# Side-chain replacements in a minibinder against proteasome subunit alpha

The target was proteasome subunit alpha from the Asgard group.

Target sequence: MLGPQSMGYDRSPLMYSPEGRIIQTEYARESVRRGSIAIGIKSKHGVVLAGLLRVVDLNEPDLKIHKISDTMQAIFAGVAADGRVLISRARLEAEIFKLTYSVPMDVRGLAIKIGDYVQVFTQQGGLRPFGVGMLFGGIDETGPSLQFVDPGGGVVSCKAKAMGEGDSEAIAYLKEKYSDELTTDEMIQIAKEAIHKAARDIELTDDSIAIEIMPYKA

Starting binder sequence: MKKMTRAEAKRLLKLIYEYQNFFPGNGEDYFDEEDIENFYELDDDELEVLQERLYAAADRRFNGR

Co-folded model of the target and the binder:
């Protein structure tokens, strides 16, 4: 008969057990859900990344969308310090690949490298998972590509993705509007509306939304 | 191994410098602020040595395990 001990995880400090590592990964996913909303959409016409810029007090806004290489950009949601580490590593991975093989690194290949790196932090005692979800978007030999890396190191190829606060509302909207035929202008408008859905209690201006477009001419 | 242009070497040096603030390498894999500041003062022979060091440091961090 199953009892409390068989479910074993209960908020436990025992980070060195397999059960403890599963619970810590779920806490990391919660950090993603509390982050500022981030959106990715791809169609046959390109990739759009968009996110909410949170500006508090008299602070200047931080960069939301990050260039990785000439062919790839990224956005993250969750713990900002963790995101900066993964952005820095992604840039190095892409640069080393290009220097080694003389061709640009593909988006999925980079996402898998980052996912493998992130996964190490879920398997070793004394390490905590990265508290961030990553979206990598770009154009490579497969055409437009959008790849999600979760805090557990899983990699998912996406047509559209939302992560962060209000992501359920954003995803519902994206599911309603998505088509592989969307133009980049249509993807921009859909991404903006998805952010509005996510931030429904917050008055937004165009200055509150960061957008990057990677068009593809087939 | 492909030789880097000066621009590529500078980019790789800056990327390693930024990353190492999170995860420092061992002695020869570590690059300090002076490495960046002195980059443009290097002659061609010194630059070639730096480029080999940069490539090895990057490779050991990400590919050569």
């Amino acid at each position: 008969m199953l009892g409390p001990q068989s479910m074993g995880y209960d908020r436990s400090p025992l980070m060195y057990s397999p059960e403890g590592r599963i619970i810590q990964t779920e806490y990391a996913r919660e950090s993603v859900r509390r982050g500022s909303i981030a959106i990715g959409i791809k169609s046959k016409h390109g990739v759009v990344l968009a996110g909410l810029l949170r500006v508090v007090d008299l602070n200047e806004p931080d960069l939301k969308i990050h260039k990785i290489s000439d062919t790839m950009q990224a956005i993250f949601a969750g713990v900002a310090a963790d995101g900066r580490v993964l952005i820095s590593r992604a840039r190095l991975e892409a640069e080393i690949f290009k220097l080694t093989y003389s061709v640009p690194m593909d988006v999925r290949g980079l996402a898998i490298k980052i996912g493998d790196y992130v996964q190490v932090f879920t398997q070793q005692g004394g390490l905590r998972p990265f508290g961030v979800g990553m979206l990598f978007g770009g154009i490579d030999e497969t055409g437009p590509s959008l790849q999600f890396v979760d805090p557990g190191g899983g990699v998912v190829s996406c047509k559209a993705k939302a992560m962060g606060e209000g992501d359920s509302e954003a995803i519902a909207y994206l599911k309603e509007k998505y088509s592989d035929e969307l133009t980049t202008d249509e993807m921009i408008q859909i991404a903006k509306e998805a952010i509005h859905k996510a931030a429904r209690d917050i008055e937004l201006t165009d200055d509150s939304i960061a957008i990057e477009i990677m068009p593809y001419k087939a | 191994m492909k030789k880097m242009t000066r621009a590529e070497a500078k980019r790789l040096l800056k990327l390693i410098y930024e990353y190492q603030n999170f995860f420092p390498g061992n002695g020869e894999d570590y690059f300090d602020e002076e490495d960046i500041e002195n980059f443009y003062e290097l002659d061609d022979d010194e630059l070639e040595v730096l480029q080999e060091r940069l490539y090895a440091a990057a490779d050991r961090r990400f590919n050569g395990r």

All structures and binding changes described here were predicted by computation, and none was measured.

## Arg11Lys and Phe23Ile

For the binder carrying Arg11Lys and Phe23Ile, predicted affinity rose relative to the starting sequence. Lys11, in helix 1, kept arginine's salt bridge to target Glu95. In the following loop, Phe23 had rested against target Phe121, whereas Ile23 only grazed target Tyr117, which lost its hydrogen bond to binder Tyr19. These contacts did not explain the gain. The variant became the parent sequence, the best design so far and the basis for the next trial.

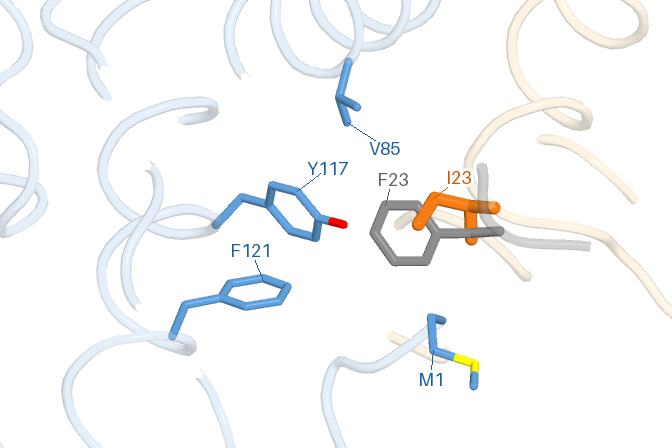
Phe23Ile with target Met1, Val85, Tyr117 and Phe121, showing the old side chain in gray, the new in orange and the target residues in blue. Throughout, dashed lines are the polar contacts of just the one model drawn; the text follows the consensus of the predictions, so the two can differ.

## Glu8Ala

There was reason to expect that Glu8Ala made binding neither stronger nor weaker. Glu8, in helix 1, had packed against target Leu99, while the shorter alanine scarcely reached it. A new hydrogen bond from binder Tyr55 to that leucine's backbone may have compensated. The parent sequence was retained.

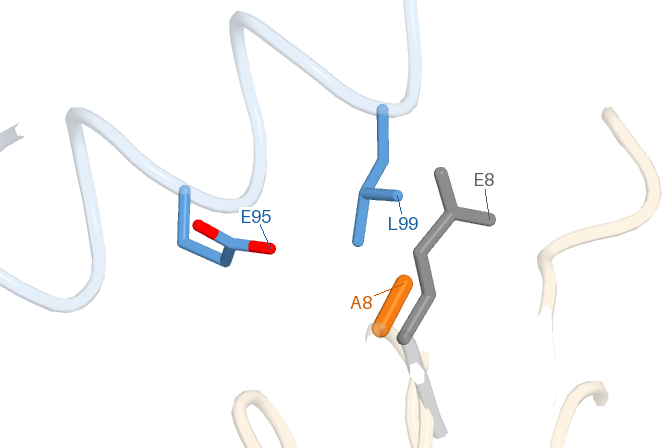
Glu8Ala with target Glu95 and Leu99.

## Leu12Phe and Glu18Arg

The predicted consequence of Leu12Phe with Glu18Arg was a loss of binding. In helix 1, position 12 moved from target Ile96 to Leu99 and Thr100, and position 18 exchanged a faint contact with target Ser88 for packing against Leu92. The binder shifted, perhaps to accommodate the larger side chains, and neither replacement was kept.

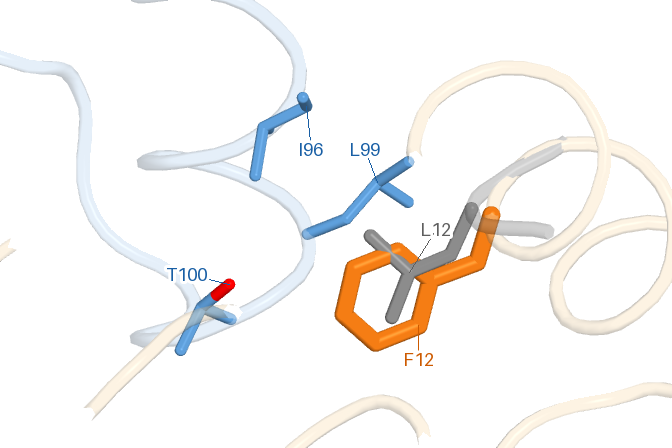
Leu12Phe with target Ile96, Leu99 and Thr100, the old binder superimposed on the new pose.

## Phe62Leu

For the Phe62Leu variant, computed affinity improved greatly. Leu62, in helix 3, preserved the ring's contacts with target Arg89, Leu92, Glu93 and Ile96, and its backbone gained a hydrogen bond to Arg89. The smaller hydrophobic side chain plausibly let the helix settle more favorably, although binder Ile16 lost contact with target Leu92. This variant became the parent sequence.

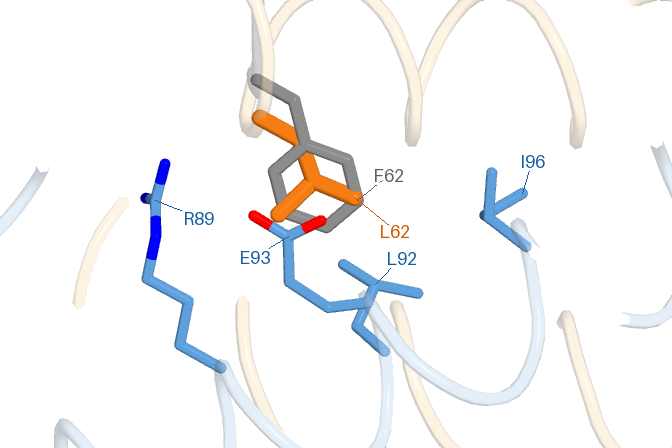
Phe62Leu with target Arg89, Leu92, Glu93 and Ile96.

## Leu12Glu and Tyr19Gln

When it came to Leu12Glu with Tyr19Gln, predicted binding became far worse. Leu12 had covered target Ile96 and Leu99, while Tyr19 had lain across target Ser88, Arg89 and Leu92, hydrogen bonding to the arginine. The variant could not be placed reliably, so lost hydrophobic packing was only a possible explanation. The pair was discarded.

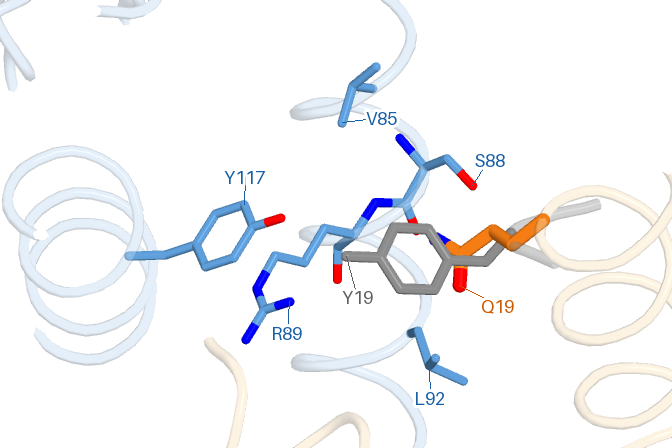
Tyr19Gln with target Val85, Ser88, Arg89, Leu92 and Tyr117, the variant superimposed on the earlier pose.

## Ile23Leu

The model suggested that Ile23Leu left affinity about where it was. Ile23 had merely brushed target Tyr117, and leucine found no lasting partner, consistent with a peripheral role for both side chains. The parent sequence stood.

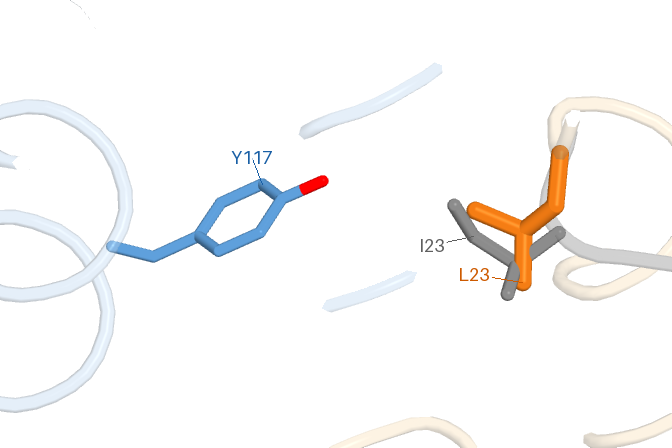
Ile23Leu with target Tyr117.

## Phe22Asn and Arg61Leu

With Phe22Asn and Arg61Leu, predicted affinity rose above that of the parent sequence. Phe22, in helix 1, had packed against target Arg84, Val85 and Ser88. Asparagine still touched the first two and added hydrogen bonds to the Arg84 backbone and to Ser88. Position 61, in helix 3, remained a marginal contact, but leucine removed a positive charge near target Arg89. Either change could have helped, and both were carried forward.

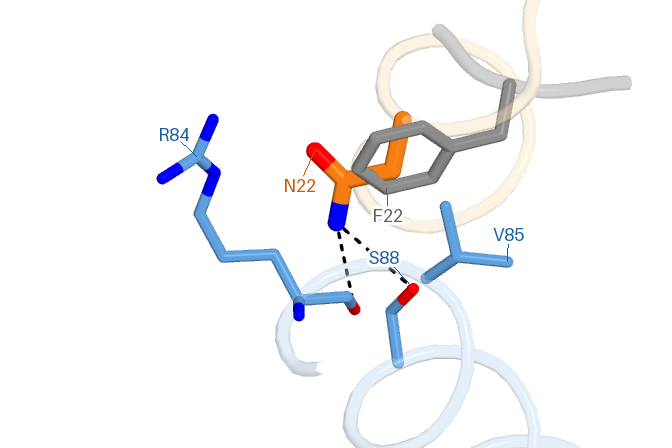
Phe22Asn with target Arg84, Val85 and Ser88.

## Glu8Tyr and Tyr19Gln

Glu8Tyr with Tyr19Gln was expected to make binding much weaker. Tyr8 kept the contact with target Leu99 and added a hydrogen bond to Glu95. Gln19 hydrogen bonded to target Ser88 and the Arg89 backbone, but lacked the ring's packing against Ser88, and binder Glu18 lost its salt bridge to target Arg91. The new hydrogen bonds may have been a poor exchange for a broad aromatic surface. Neither replacement was adopted.

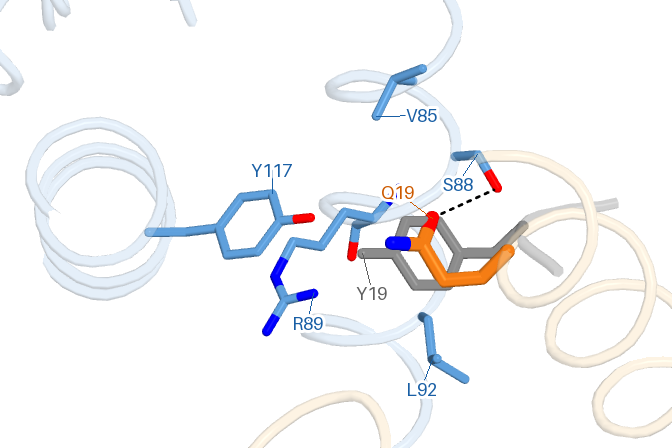
Tyr19Gln with target Val85, Ser88, Arg89, Leu92 and Tyr117.

## Lys11Met and Leu62Phe

For complex formation, Lys11Met with Leu62Phe meant a large predicted loss. Uncharged Met11 still touched target Glu95 but could not form the salt bridge. Phe62 kept leucine's packing partners but lost the backbone hydrogen bond to target Arg89, reversing an earlier favorable change. Both may have contributed, and the parent sequence was retained.

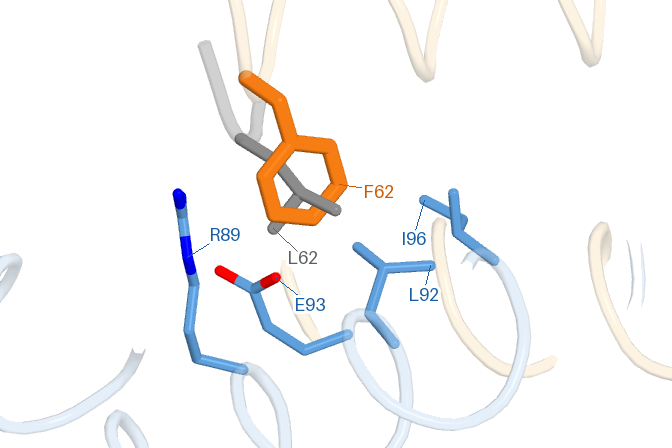
Leu62Phe with target Arg89, Leu92, Glu93 and Ile96.

## Asn22Asp and Leu61Arg

For the variant with Asn22Asp and Leu61Arg, modelled affinity declined sharply. Asp22 held on to target Val85 and Ser88 but lost Arg84, including the backbone hydrogen bond that asparagine's amide could donate. Arg61 gained a hydrogen bond from its backbone to target Arg89, yet also returned a like charge to that neighborhood, possibly at a cost. The pair was dropped.

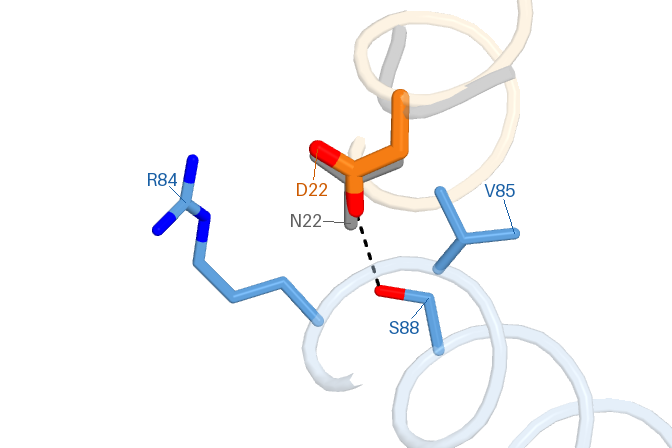
Asn22Asp with target Arg84, Val85 and Ser88.

## Leu12Phe and Glu18Lys

In the case of Leu12Phe with Glu18Lys, predicted binding worsened. Phe12 spread beyond target Ile96 to Leu92 and Leu99, but binder Ala58 and Leu62 lost contact with Ile96, suggesting crowding. The charge reversal at position 18 removed the salt bridge to target Arg91 and most contact with Ser88. Neither replacement was kept.

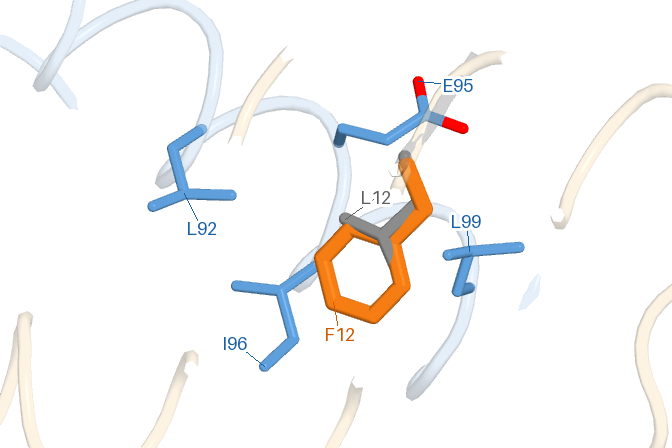
Leu12Phe with target Leu92, Glu95, Ile96 and Leu99.

## Lys11Arg and Asn22Asp

According to the model, Lys11Arg with Asn22Asp left affinity essentially unchanged. Arg11 maintained the salt bridge to target Glu95. Asp22 this time traded the hydrogen bond to the backbone of target Arg84 for a salt bridge with its side chain, while binder Glu18 lost its own to target Arg91. Aspartate's tolerance here pointed to Leu61Arg in the earlier decline, although no trial isolated it. The parent sequence stood.

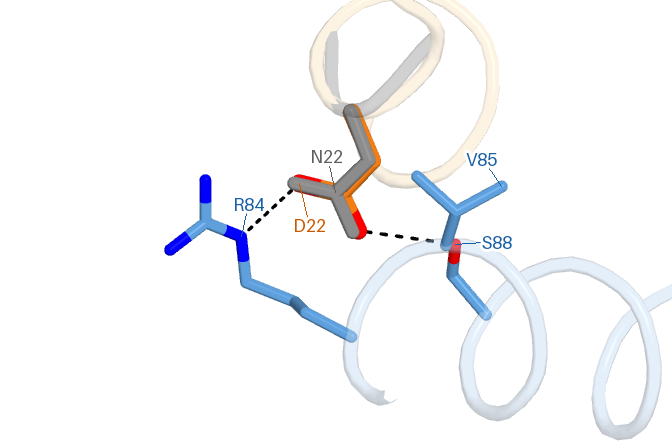
Asn22Asp with target Arg84, Val85 and Ser88.

## Lys2Phe

For the Lys2Phe variant, computed affinity stayed level. Lys2, in the amino-terminal loop, had hydrogen bonded to target Ser102, whereas phenylalanine only skimmed target Leu99 and Thr100. That bond therefore appeared dispensable, but the replacement was not adopted.

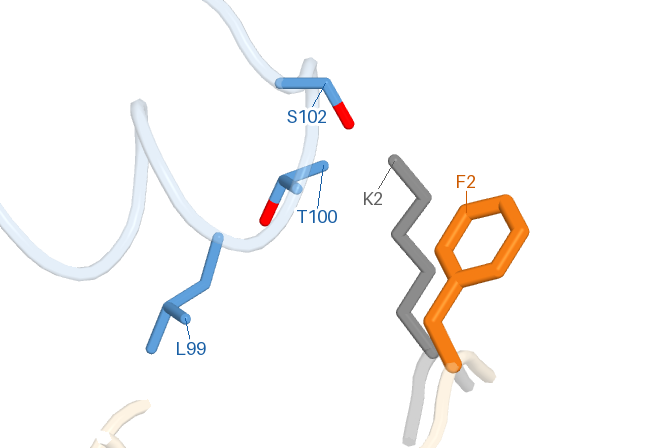
Lys2Phe with target Leu99, Thr100 and Ser102.

## Ile16Met

There were grounds to expect that Ile16Met weakened binding. Both side chains reached from helix 1 to target Leu92, but with methionine, binder Leu15 lost its contact there. The longer, more flexible chain may have disturbed the shared packing, and isoleucine was retained.

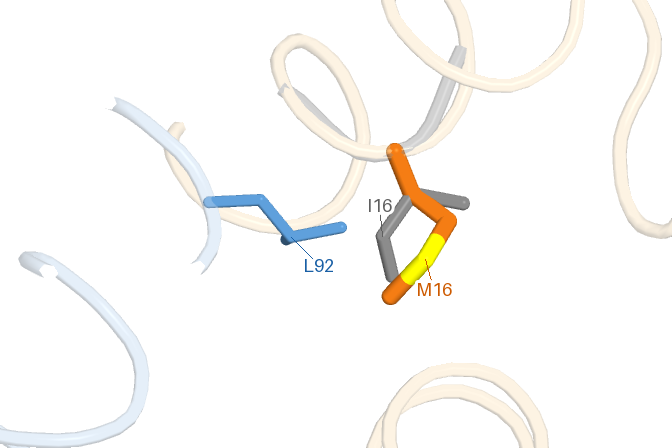
Ile16Met with target Leu92.

## Tyr55Phe

Tyr55Phe made no appreciable difference to predicted complex formation. Without its hydroxyl, this helix 3 ring packed against target Ile96 and Leu99, which tyrosine had hardly touched. The closer contact brought no evident benefit, and the parent sequence was unchanged.

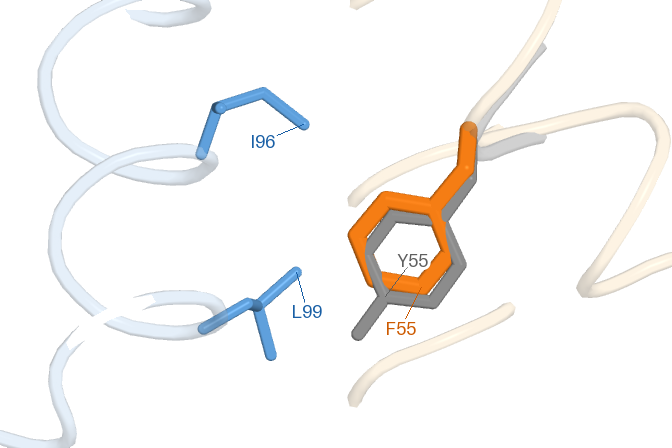
Tyr55Phe with target Ile96 and Leu99.

## Glu8Arg and Ile23Leu

With Glu8Arg and Ile23Leu, predicted affinity declined steeply. Arg8 kept the packing against target Leu99 and added hydrogen bonds to its backbone and to target Ser102, but the binder took a different pose. Leu23 lost isoleucine's faint contact with target Val85. Because Ile23Leu alone had been neutral in an earlier parent sequence, the charge reversal was the likelier cause. Both were discarded.

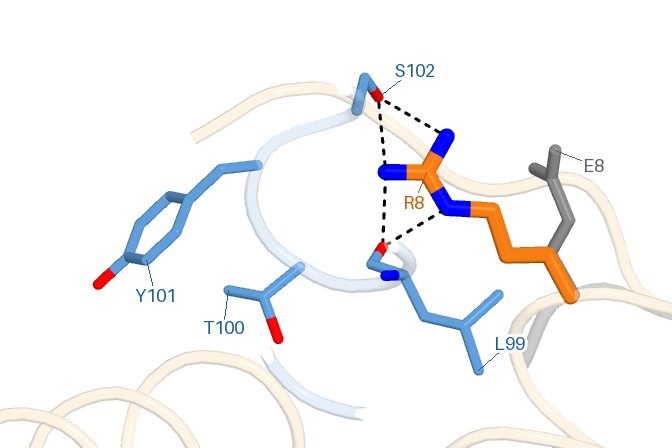
Glu8Arg with target Leu99, Thr100, Tyr101 and Ser102, the old binder superimposed on the new pose.

## Glu18Gln and Leu62Val

As for Glu18Gln with Leu62Val, modelled binding became worse. Neutral Gln18 gave up the salt bridge to target Arg91. The shorter Val62 still reached target Glu93 and Ile96 but lost Leu92 and Arg89, including the hydrogen bond. Either loss could have mattered, and neither replacement was kept.

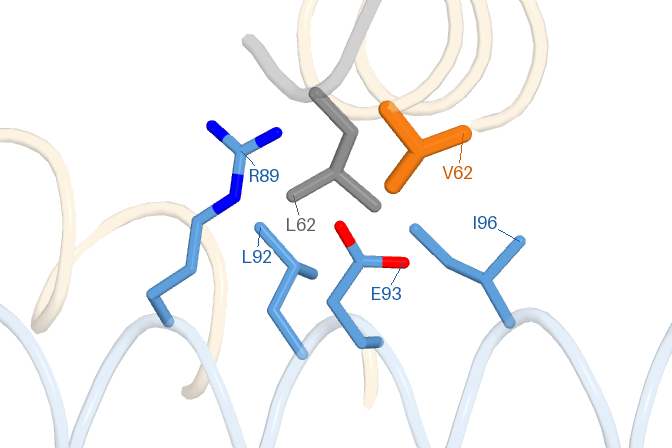
Leu62Val with target Arg89, Leu92, Glu93 and Ile96.

## Arg11Lys, Phe22Asn, Phe23Ile, Arg61Leu and Phe62Leu together

The best design overall carried these five replacements. It had a confidently modelled interface and was predicted to bind far better than the starting sequence.

Final binder sequence: MKKMTRAEAKKLLKLIYEYQNNIPGNGEDYFDEEDIENFYELDDDELEVLQERLYAAADRLLNGR

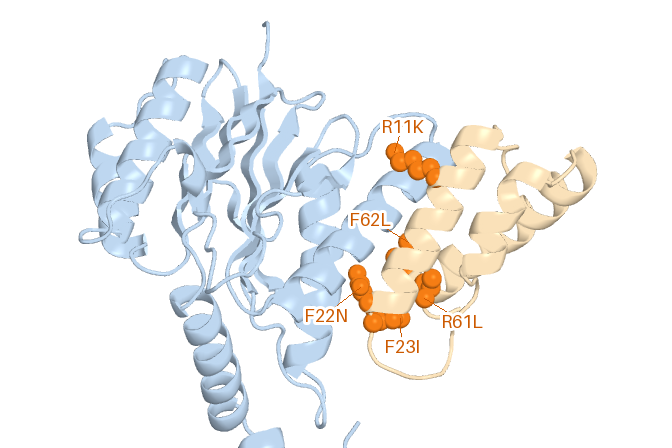
The final complex, with the target in pale blue, the binder in pale orange and side chains differing from the start as orange spheres.

The predictions favored a binder that covered target Leu92 and Ile96 with aliphatic side chains, supplied by Leu12, Leu15, Ile16, Ala58 and Leu62. The clearest preference was for leucine over phenylalanine at position 62. Around this center, they favored aromatic Tyr19 against target Ser88 and Arg89, a positive charge at position 11 for target Glu95, and a negative charge at position 18 for target Arg91. A small polar residue at position 22, facing target Arg84 and Ser88, did well alongside uncharged Leu61. These surrounding preferences rested on paired replacements and were less certain.

The predictions argued against methionine at binder position 16 and, again from pairs, against glutamine at 19, phenylalanine or glutamate at 12, arginine at 8 or 61, and valine at 62. Positions 2 and 55 tolerated phenylalanine. Added hydrogen bonds did not reliably improve predicted binding, particularly when existing packing or the pose was disturbed.